The target is a PTS EIIB type-1 domain-containing protein from Mycoplasmopsis: MTTGDKWKIATLTIFTLGFCWVYWSVKNKKVKKLKKGEINKLDSSMDTLELINLLGGKSNISSVSNTISRIKVIINDKSIVQKDKLEQLKYVSGIMISSNNVSLVVGDYAKKLSEELNNEIAK

The starting design is an 84-residue minibinder: SPDEELARRHKRKIRKLVELYKKLIENEKDQEKKLELEDKALEGIEGLQESFRSRLSPGYSEELVNSFDNFLEEKLVFVIRLAN

The predicted pose of the binder on its target:
């Protein structure tokens, strides 16, 4: 890949992310009204205290947010995140760990799980 | 239907986005930059999901949206696997 190709791709990536971020921020209120698969209770297998522990504990978690199907957890130290155990959770279909975040693909429970994690962290 | 055509167009855009990031990630040697590219790809894919949902007709089919969400989850998992 040439340097010029990297610059073109980097520019497209930045523009795409900037558009998505602005679009998401503006549309958050309207998205609440889309009732497809609204879930007001976690499944019984979803233990928020267990999940927090596997993420390295409350002190390792800086913030929790969600998309329609993922939770995104900003973390301080990825070395204490228990990746293998997170992958074994039945409600997690994918995990990505970077130096500063953990993304879990959880499907329709994403919003409710994020809310419950934030509630638990705020205690 | 208009919602089915909207879904097809958004799926096509998502496939193109995934193809682009697959090439970027496969050509990147720095593991941390690879993960940054994956994170950007996931955010881009989900931005298209949000665009699709915001443009659905008021009487949209729940089955159509479920089908789209299944497609989207497959693409998210595919991108995540690229870091392996």
């Amino acid at each position: 890949m040439t340097t010029g190709d990297k610059w073109k791709i980097a520019t497209l990536t930045i523009f795409t992310l900037g558009f998505c971020w602005v679009y998401w921020s503006v549309k958050n209120k309207k998205v609440k009204k889309l009732k497809k698969g609204e879930i007001n209770k976690l499944d019984s297998s979803m233990d928020t205290l267990e999940l927090i522990n596997l993420l390295g504990g409350k002190s390792n978690i800086s913030s929790v947010s969600n998309t329609i199907s993922r939770i995104k957890v900003i973390i301080n130290d990825k070395s204490i995140v228990q990746k293998d155990k997170l992958e074994q959770l039945k409600y997690v279909s994918g995990i990505m760990i970077s130096s500063n975040n953990v993304s879990l693909v959880v499907g329709d429970y994403a919003k409710k799980l994020s809310e419950e994690l934030n509630n638990e962290i705020a205690k | 239907s208009p919602d089915e055509e909207l879904a097809r167009r958004h799926k096509r855009k998502i496939r193109k986005l995934v193809e682009l990031y697959k090439k970027l990630i496969e050509n990147e040697k720095d593991q941390e930059k690879k993960l940054e590219l994956e994170d950007k790809a996931l955010e881009g894919i989900e931005g298209l999901q949000e665009s699709f949902r915001s443009r659905l007709s008021p009487g949209y089919s729940e089955e159509l949206v479920n089908s789209f969400d299944n497609f989207l989850e497959e693409k998210l998992v595919f991108v995540i696997r690229l870091a392996n």

The site centres on the target's strands and their neighbouring loops. Binder helix 2 lies against target Thr67, Ile68, Arg70 and Met96, while helix 3 covers target Ser93, Gly94 and Val105. The starting binder also reaches the target's N-terminal region, including Ile9 and Lys36. Every structure and binding effect described here is computed, not measured. Swaps always refer to binder positions, and the starting design is the first running best.

In this binder, p.Ala7Met sharply reduces predicted binding. Ala7, on helix 1, has no lasting contact with the target, yet the mutant cannot be placed reliably. The contacts do not explain the loss.

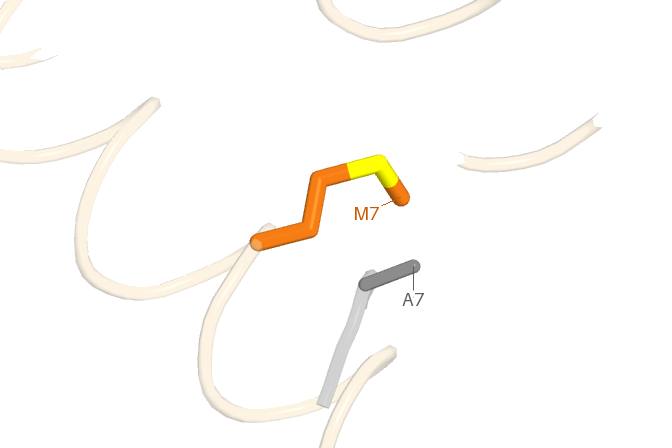
The p.Ala7Met swap, with the old side chain gray and the new one orange; target residues, blue in close-ups, are too distant to appear here. These views use one predicted model apiece and draw its polar contacts as dashes; the text follows the consensus of the predictions, so the two can differ.

With p.Leu20Tyr + p.Leu42Glu + p.Glu43Thr + p.Ile80Trp in place, predicted binding falls steeply, and no clear pose remains. Beforehand, binder Leu20, Leu42 and Ile80 rest on target Ile9, Arg70 and Gly94 respectively, while binder Glu43 grazes target Arg70 and Lys72. Added charge or bulk may spoil that packing, but no single swap can be blamed.

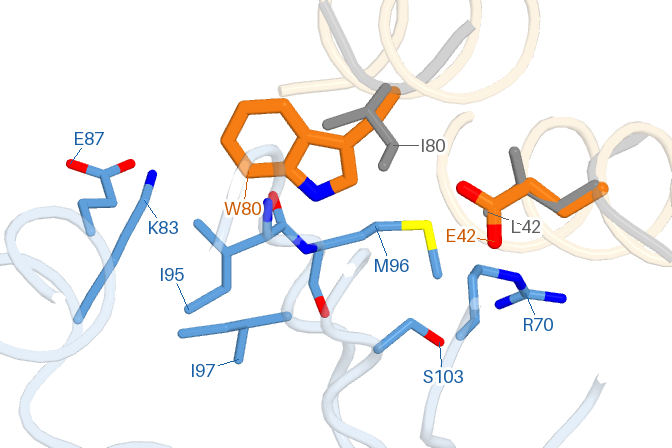
The p.Ile80Trp and p.Leu42Glu swaps, overlaid on the earlier pose near target Arg70, Ile95, Met96 and Ser103.

With p.Asp69Tyr, the binder is predicted to underperform the running best by a wide margin. Asp69, on helix 3, forms a salt bridge with target Lys36, although it also sits near the negative charge of target Asp108. A bulky, neutral ring cannot keep that bridge, which may be why the pose becomes uncertain.

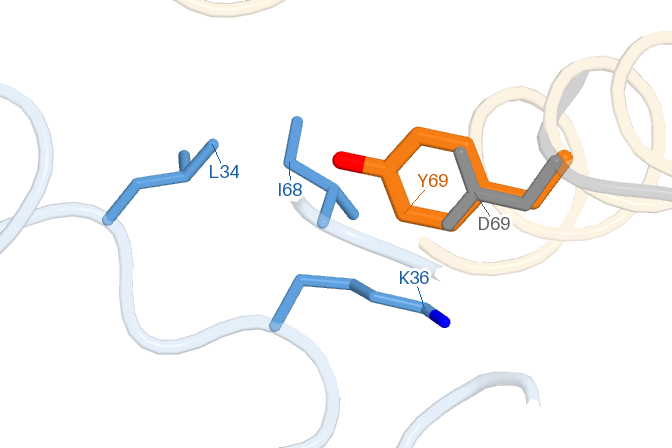
The p.Asp69Tyr swap, overlaid on the earlier pose beside target Leu34, Lys36 and Ile68.

Against this target, p.Leu20Met + p.Arg53Val + p.Tyr60Phe + p.Val77Ser is computed to be strongly unfavorable. In the running best, Leu20, Arg53 and Val77 touch target Ile9, Ile68 and Ser93 respectively, and binder Tyr60 hydrogen-bonds to the backbone of target Lys36. The mutant has no dependable pose, and its swaps cannot be separated from this result alone.

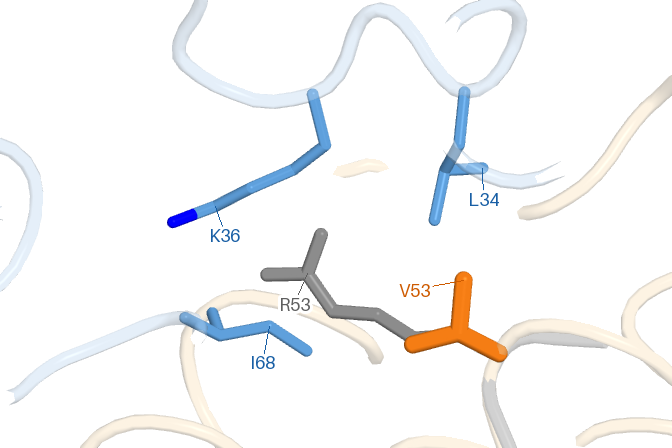
The p.Arg53Val swap, overlaid on the earlier pose near target Leu34, Lys36 and Ile68.

In the prediction, p.Arg53Glu appears to compromise binding severely. Binder Arg53, on helix 2, lies near the positive charge of target Lys36, so reversing its charge looks attractive on paper. However, it also leans on target Ile68, and the mutant's failure to settle suggests that this packing matters more than the repulsion.

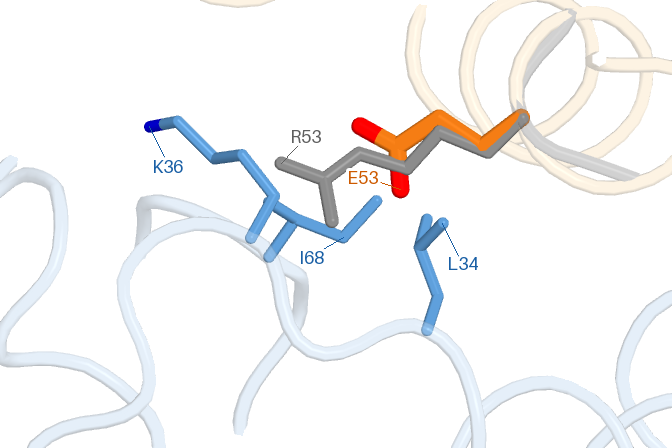
The p.Arg53Glu swap, overlaid on the earlier pose with target Leu34, Lys36 and Ile68.

Here p.Tyr60Leu is examined, and predicted binding is essentially unaffected. This binder loop residue trades its hydrogen bond to the backbone of target Lys36 for packing against the same residue. The pose shifts, separating binder Arg53, Val65 and Asn66 from that lysine, so these contacts seem dispensable. Tyrosine stays.

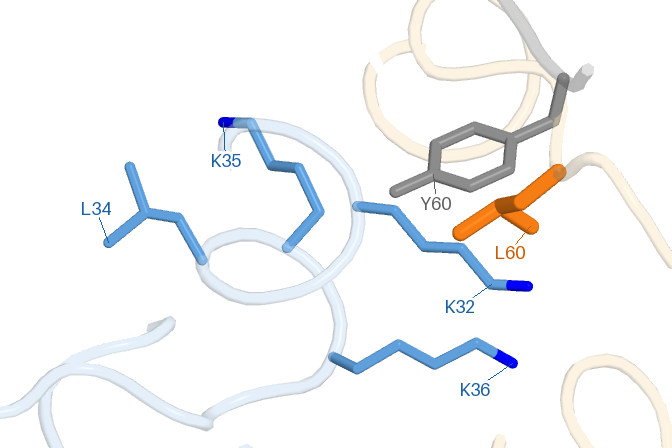
The p.Tyr60Leu swap beside target Lys32, Leu34, Lys35 and Lys36.

In this binder, p.Leu20Met does not appreciably alter predicted binding. Helix 1 loses this position's contact with target Ile9, and binder Tyr60 loses its hydrogen bond to target Lys36. Neither seems to contribute much, and this swap alone does not account for the earlier combined loss. It is not kept.

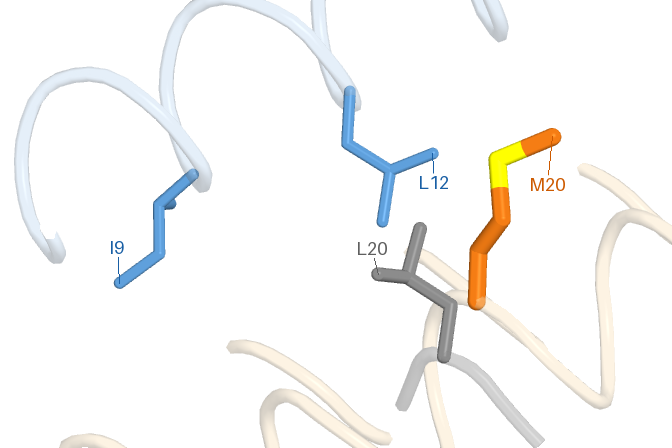
The p.Leu20Met swap near target Ile9 and Leu12.

With p.Val65Trp in place, modelled binding falls. Val65, on helix 3, rests against target Lys36, whereas tryptophan finds no stable partner. In the shifted pose, binder Asp39 and Arg53 gain salt bridges to target Arg70 and Asp108, but packing against target Ile9, Thr67 and Ile68 is lost. The new charge pairs apparently do not repay that loss.

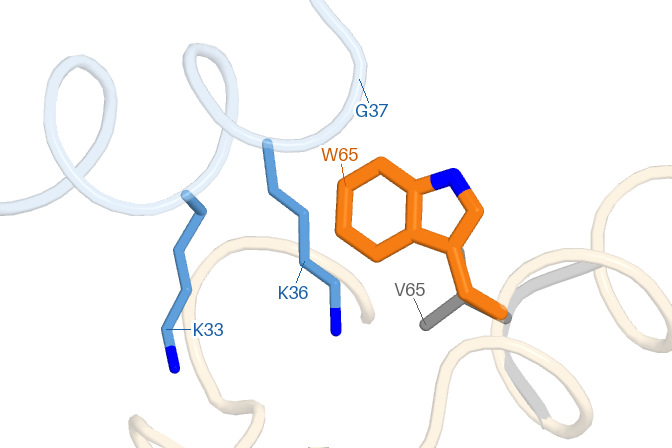
The p.Val65Trp swap near target Lys33, Lys36 and Gly37.

Carrying p.Arg53Ala, the binder falls far behind the running best in predicted binding and has no reliable placement. Alanine removes the repulsion with target Lys36 but is probably too short to cover target Ile68. As with glutamate, relieving a charge conflict is not enough.

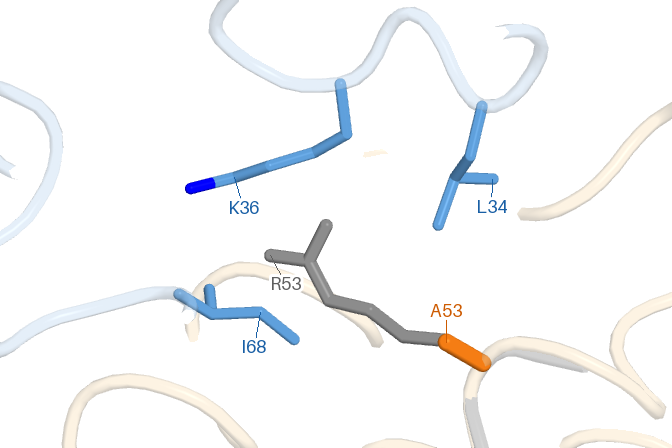
The p.Arg53Ala swap, overlaid on the earlier pose beside target Leu34, Lys36 and Ile68.

For p.Leu72Val, the predicted effect on binding is favorable. Leu72, on helix 3, only brushes target Ser69, and the smaller valine makes no persistent contact. The pose shifts, perhaps because less bulk lets the helix settle differently, though the contacts offer no clear explanation. This mutant becomes the running best.

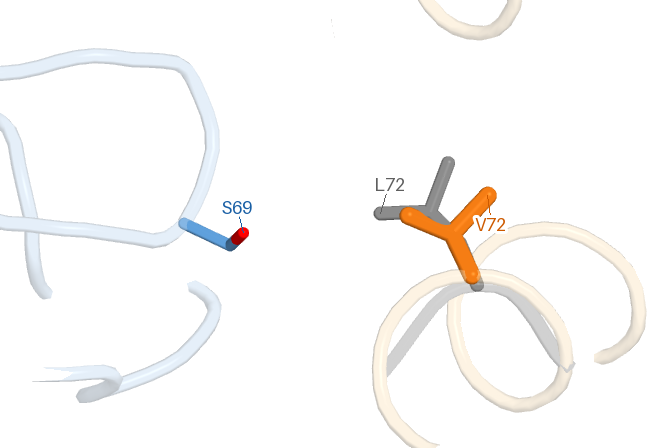
The p.Leu72Val swap beside target Ser69.

As modelled, p.Leu20Glu + p.Glu46Val + p.Leu48Phe + p.Ile80Met appears to weaken binding greatly, leaving the pose unresolved. In the running best, Leu20 and Leu48 have no regular target partner, and Ile80 sits on target Gly94. Binder Glu46 hydrogen-bonds to target Thr67 and Ser69 and forms a salt bridge with target Arg70. A valine side chain can do neither, making it a plausible but unproven cause.

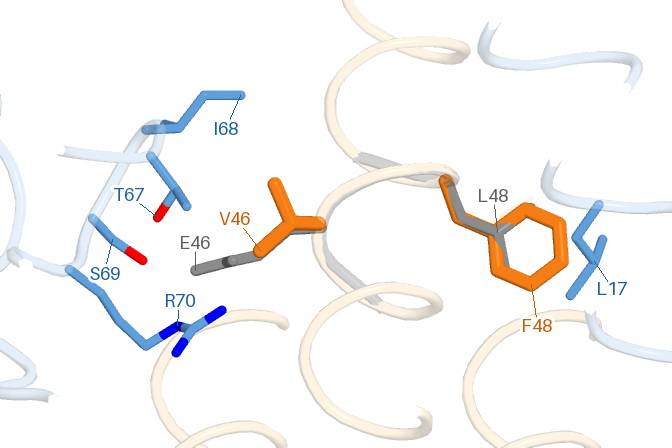
The p.Glu46Val and p.Leu48Phe swaps, overlaid on the earlier pose near target Thr67, Ile68, Ser69 and Arg70.

Next comes p.Glu46Asp, which enhances predicted binding. The shorter acid on helix 2 keeps the hydrogen bond to target Thr67 and the salt bridge to Arg70, while giving up its bond to Ser69 and its packing against Arg70. As the pose adjusts, binder Gln49 bonds to target Ser69, and binder Leu76 and Ile80 meet target Arg70 and Ile95. A shorter reach may draw the surfaces together. The swap is carried forward.

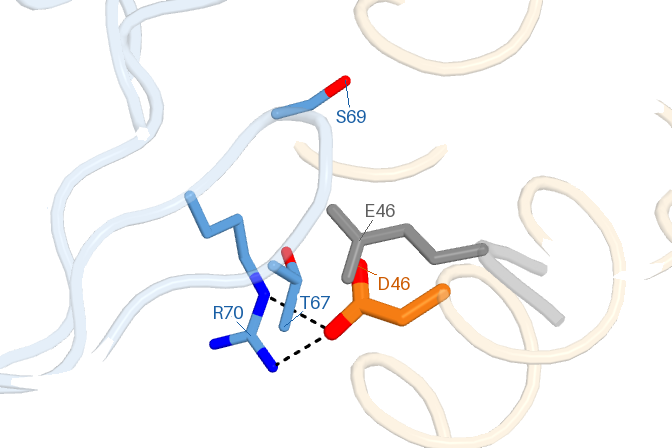
The p.Glu46Asp swap with target Thr67, Ser69 and Arg70.

In this binder, p.Glu43Trp + p.Arg53Tyr + p.Tyr60Trp + p.Val72Asp greatly reduces predicted binding, and no convincing pose emerges. Before the swaps, binder Glu43 skims target Arg70 and Lys72, and binder Val72 skims target Ser69. Binder Arg53 lies against target Lys36 and Ile68, while binder Tyr60 bonds to the target backbone at Lys35 and Lys36. Large rings might crowd the interface, or the new acid might be poorly accommodated, but the cause is not isolated.

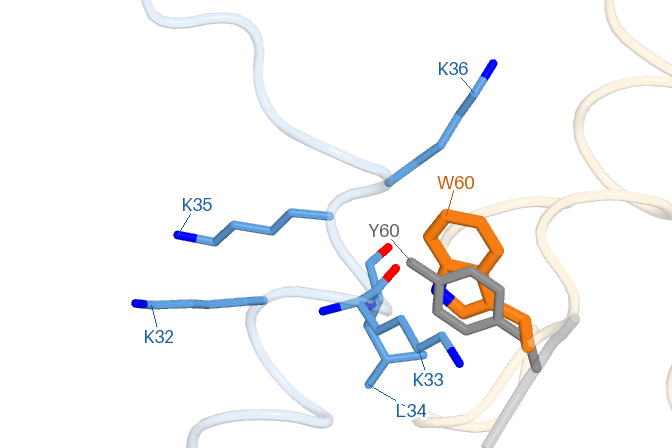
The p.Tyr60Trp swap, overlaid on the earlier pose along target Lys32 to Lys36.

With p.Glu38Ala + p.Arg53His + p.Glu73Lys + p.Ile80Met in place, predicted binding rises. On binder helix 2, Ala38 still touches target Met96, and His53 keeps the contact with target Ile68 without the repulsion from target Lys36. On helix 3, Lys73 settles against target Ser93 and Val105, which glutamate only grazed. The flexible binder Met80 retains target Gly94 and Ile95 and extends to Met96, Ser103 and Val105. Binder Leu35 replaces Asp39 against target Met96, and binder Val77 gains target Val105. Fuller coverage of the strands may explain the gain, but the credit belongs to the set, and all four swaps are kept.

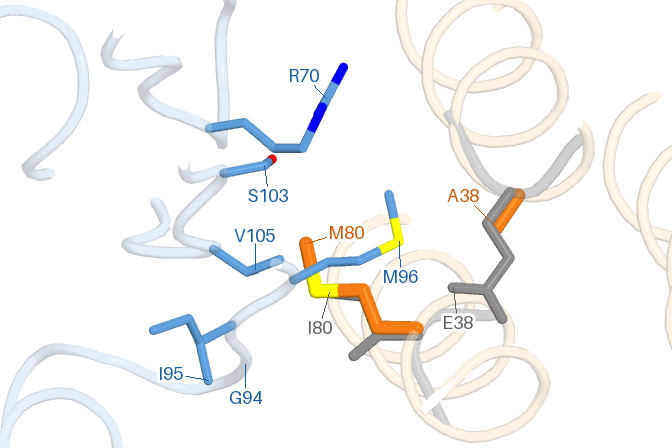
The p.Ile80Met and p.Glu38Ala swaps among target Arg70, Gly94, Ile95, Met96, Ser103 and Val105.

With p.Leu35Tyr, the binder roughly matches the running best in predicted binding. Despite a shift in pose, either side chain on helix 2 lies against target Met96 and Ser98. The ring finds no new partner, and leucine stays.

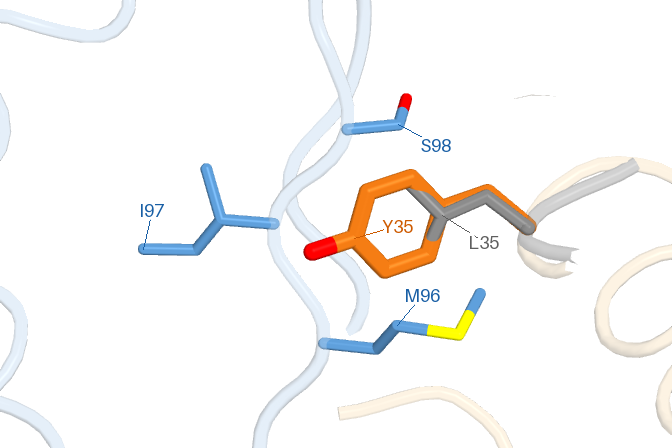
The p.Leu35Tyr swap near target Met96, Ile97 and Ser98, with the old binder overlaid on the new pose.

Against this target, p.His53Tyr has no clear effect on predicted binding. Tyrosine keeps target Ile68 and adds Leu34, and the shifted pose gives binder Asn66 a hydrogen bond, and Asp69 a salt bridge, to target Lys36. These additions bring no evident benefit, so histidine stays.

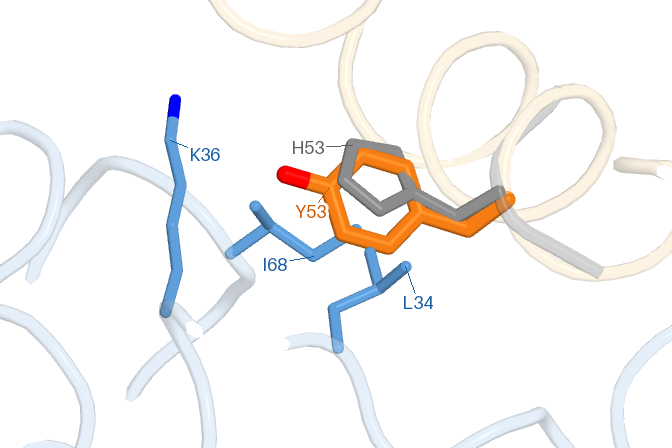
The p.His53Tyr swap near target Leu34, Lys36 and Ile68, with the old binder overlaid on the new pose.

The best design overall carries p.Glu38Ala + p.Glu46Asp + p.Arg53His + p.Leu72Val + p.Glu73Lys + p.Ile80Met. Its interface is modelled with confidence, and its predicted binding is far better than the start's: SPDEELARRHKRKIRKLVELYKKLIENEKDQEKKLELADKALEGIDGLQESFHSRLSPGYSEELVNSFDNFVKEKLVFVMRLAN

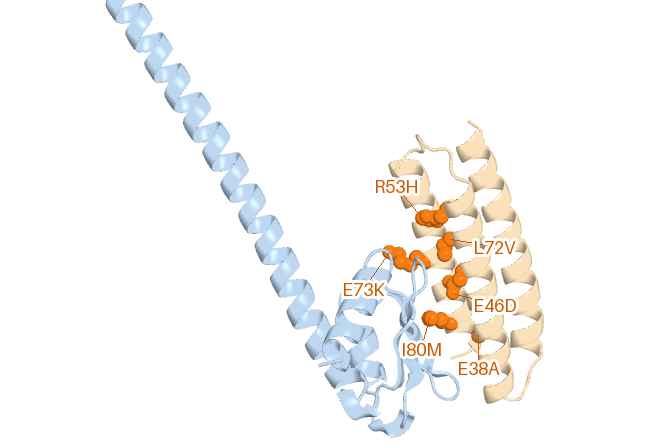
The whole final complex, with the target pale blue, the binder pale orange and the side chains that differ from the start as orange spheres.

For this target, the predictions favor a polar anchor beside broad packing across the strands. Binder position 46 suits an acid, preferably aspartate, to engage target Thr67 and Arg70. Nearby, binder Gln49 bonds to target Ser69, and binder Asp39 and Glu43 pair with target Lys72. Position 53 appears to need a sizeable, non-acidic side chain over target Ile68, with histidine and tyrosine faring alike. Nonpolar binder residues at 35, 38 and 42 cover target Met96, while binder Lys73, Leu76, Val77 and Met80 cover the patch around target Ser93, Gly94 and Val105. At binder position 72, valine is preferred to leucine.

The predictions disfavor alanine or glutamate at binder position 53, tryptophan at 65, tyrosine at 69 and, for unclear reasons, methionine at 7. They also suggest little return from extra contacts around target Lys36, or from salt bridges gained at the expense of packing against target Thr67 and Ile68.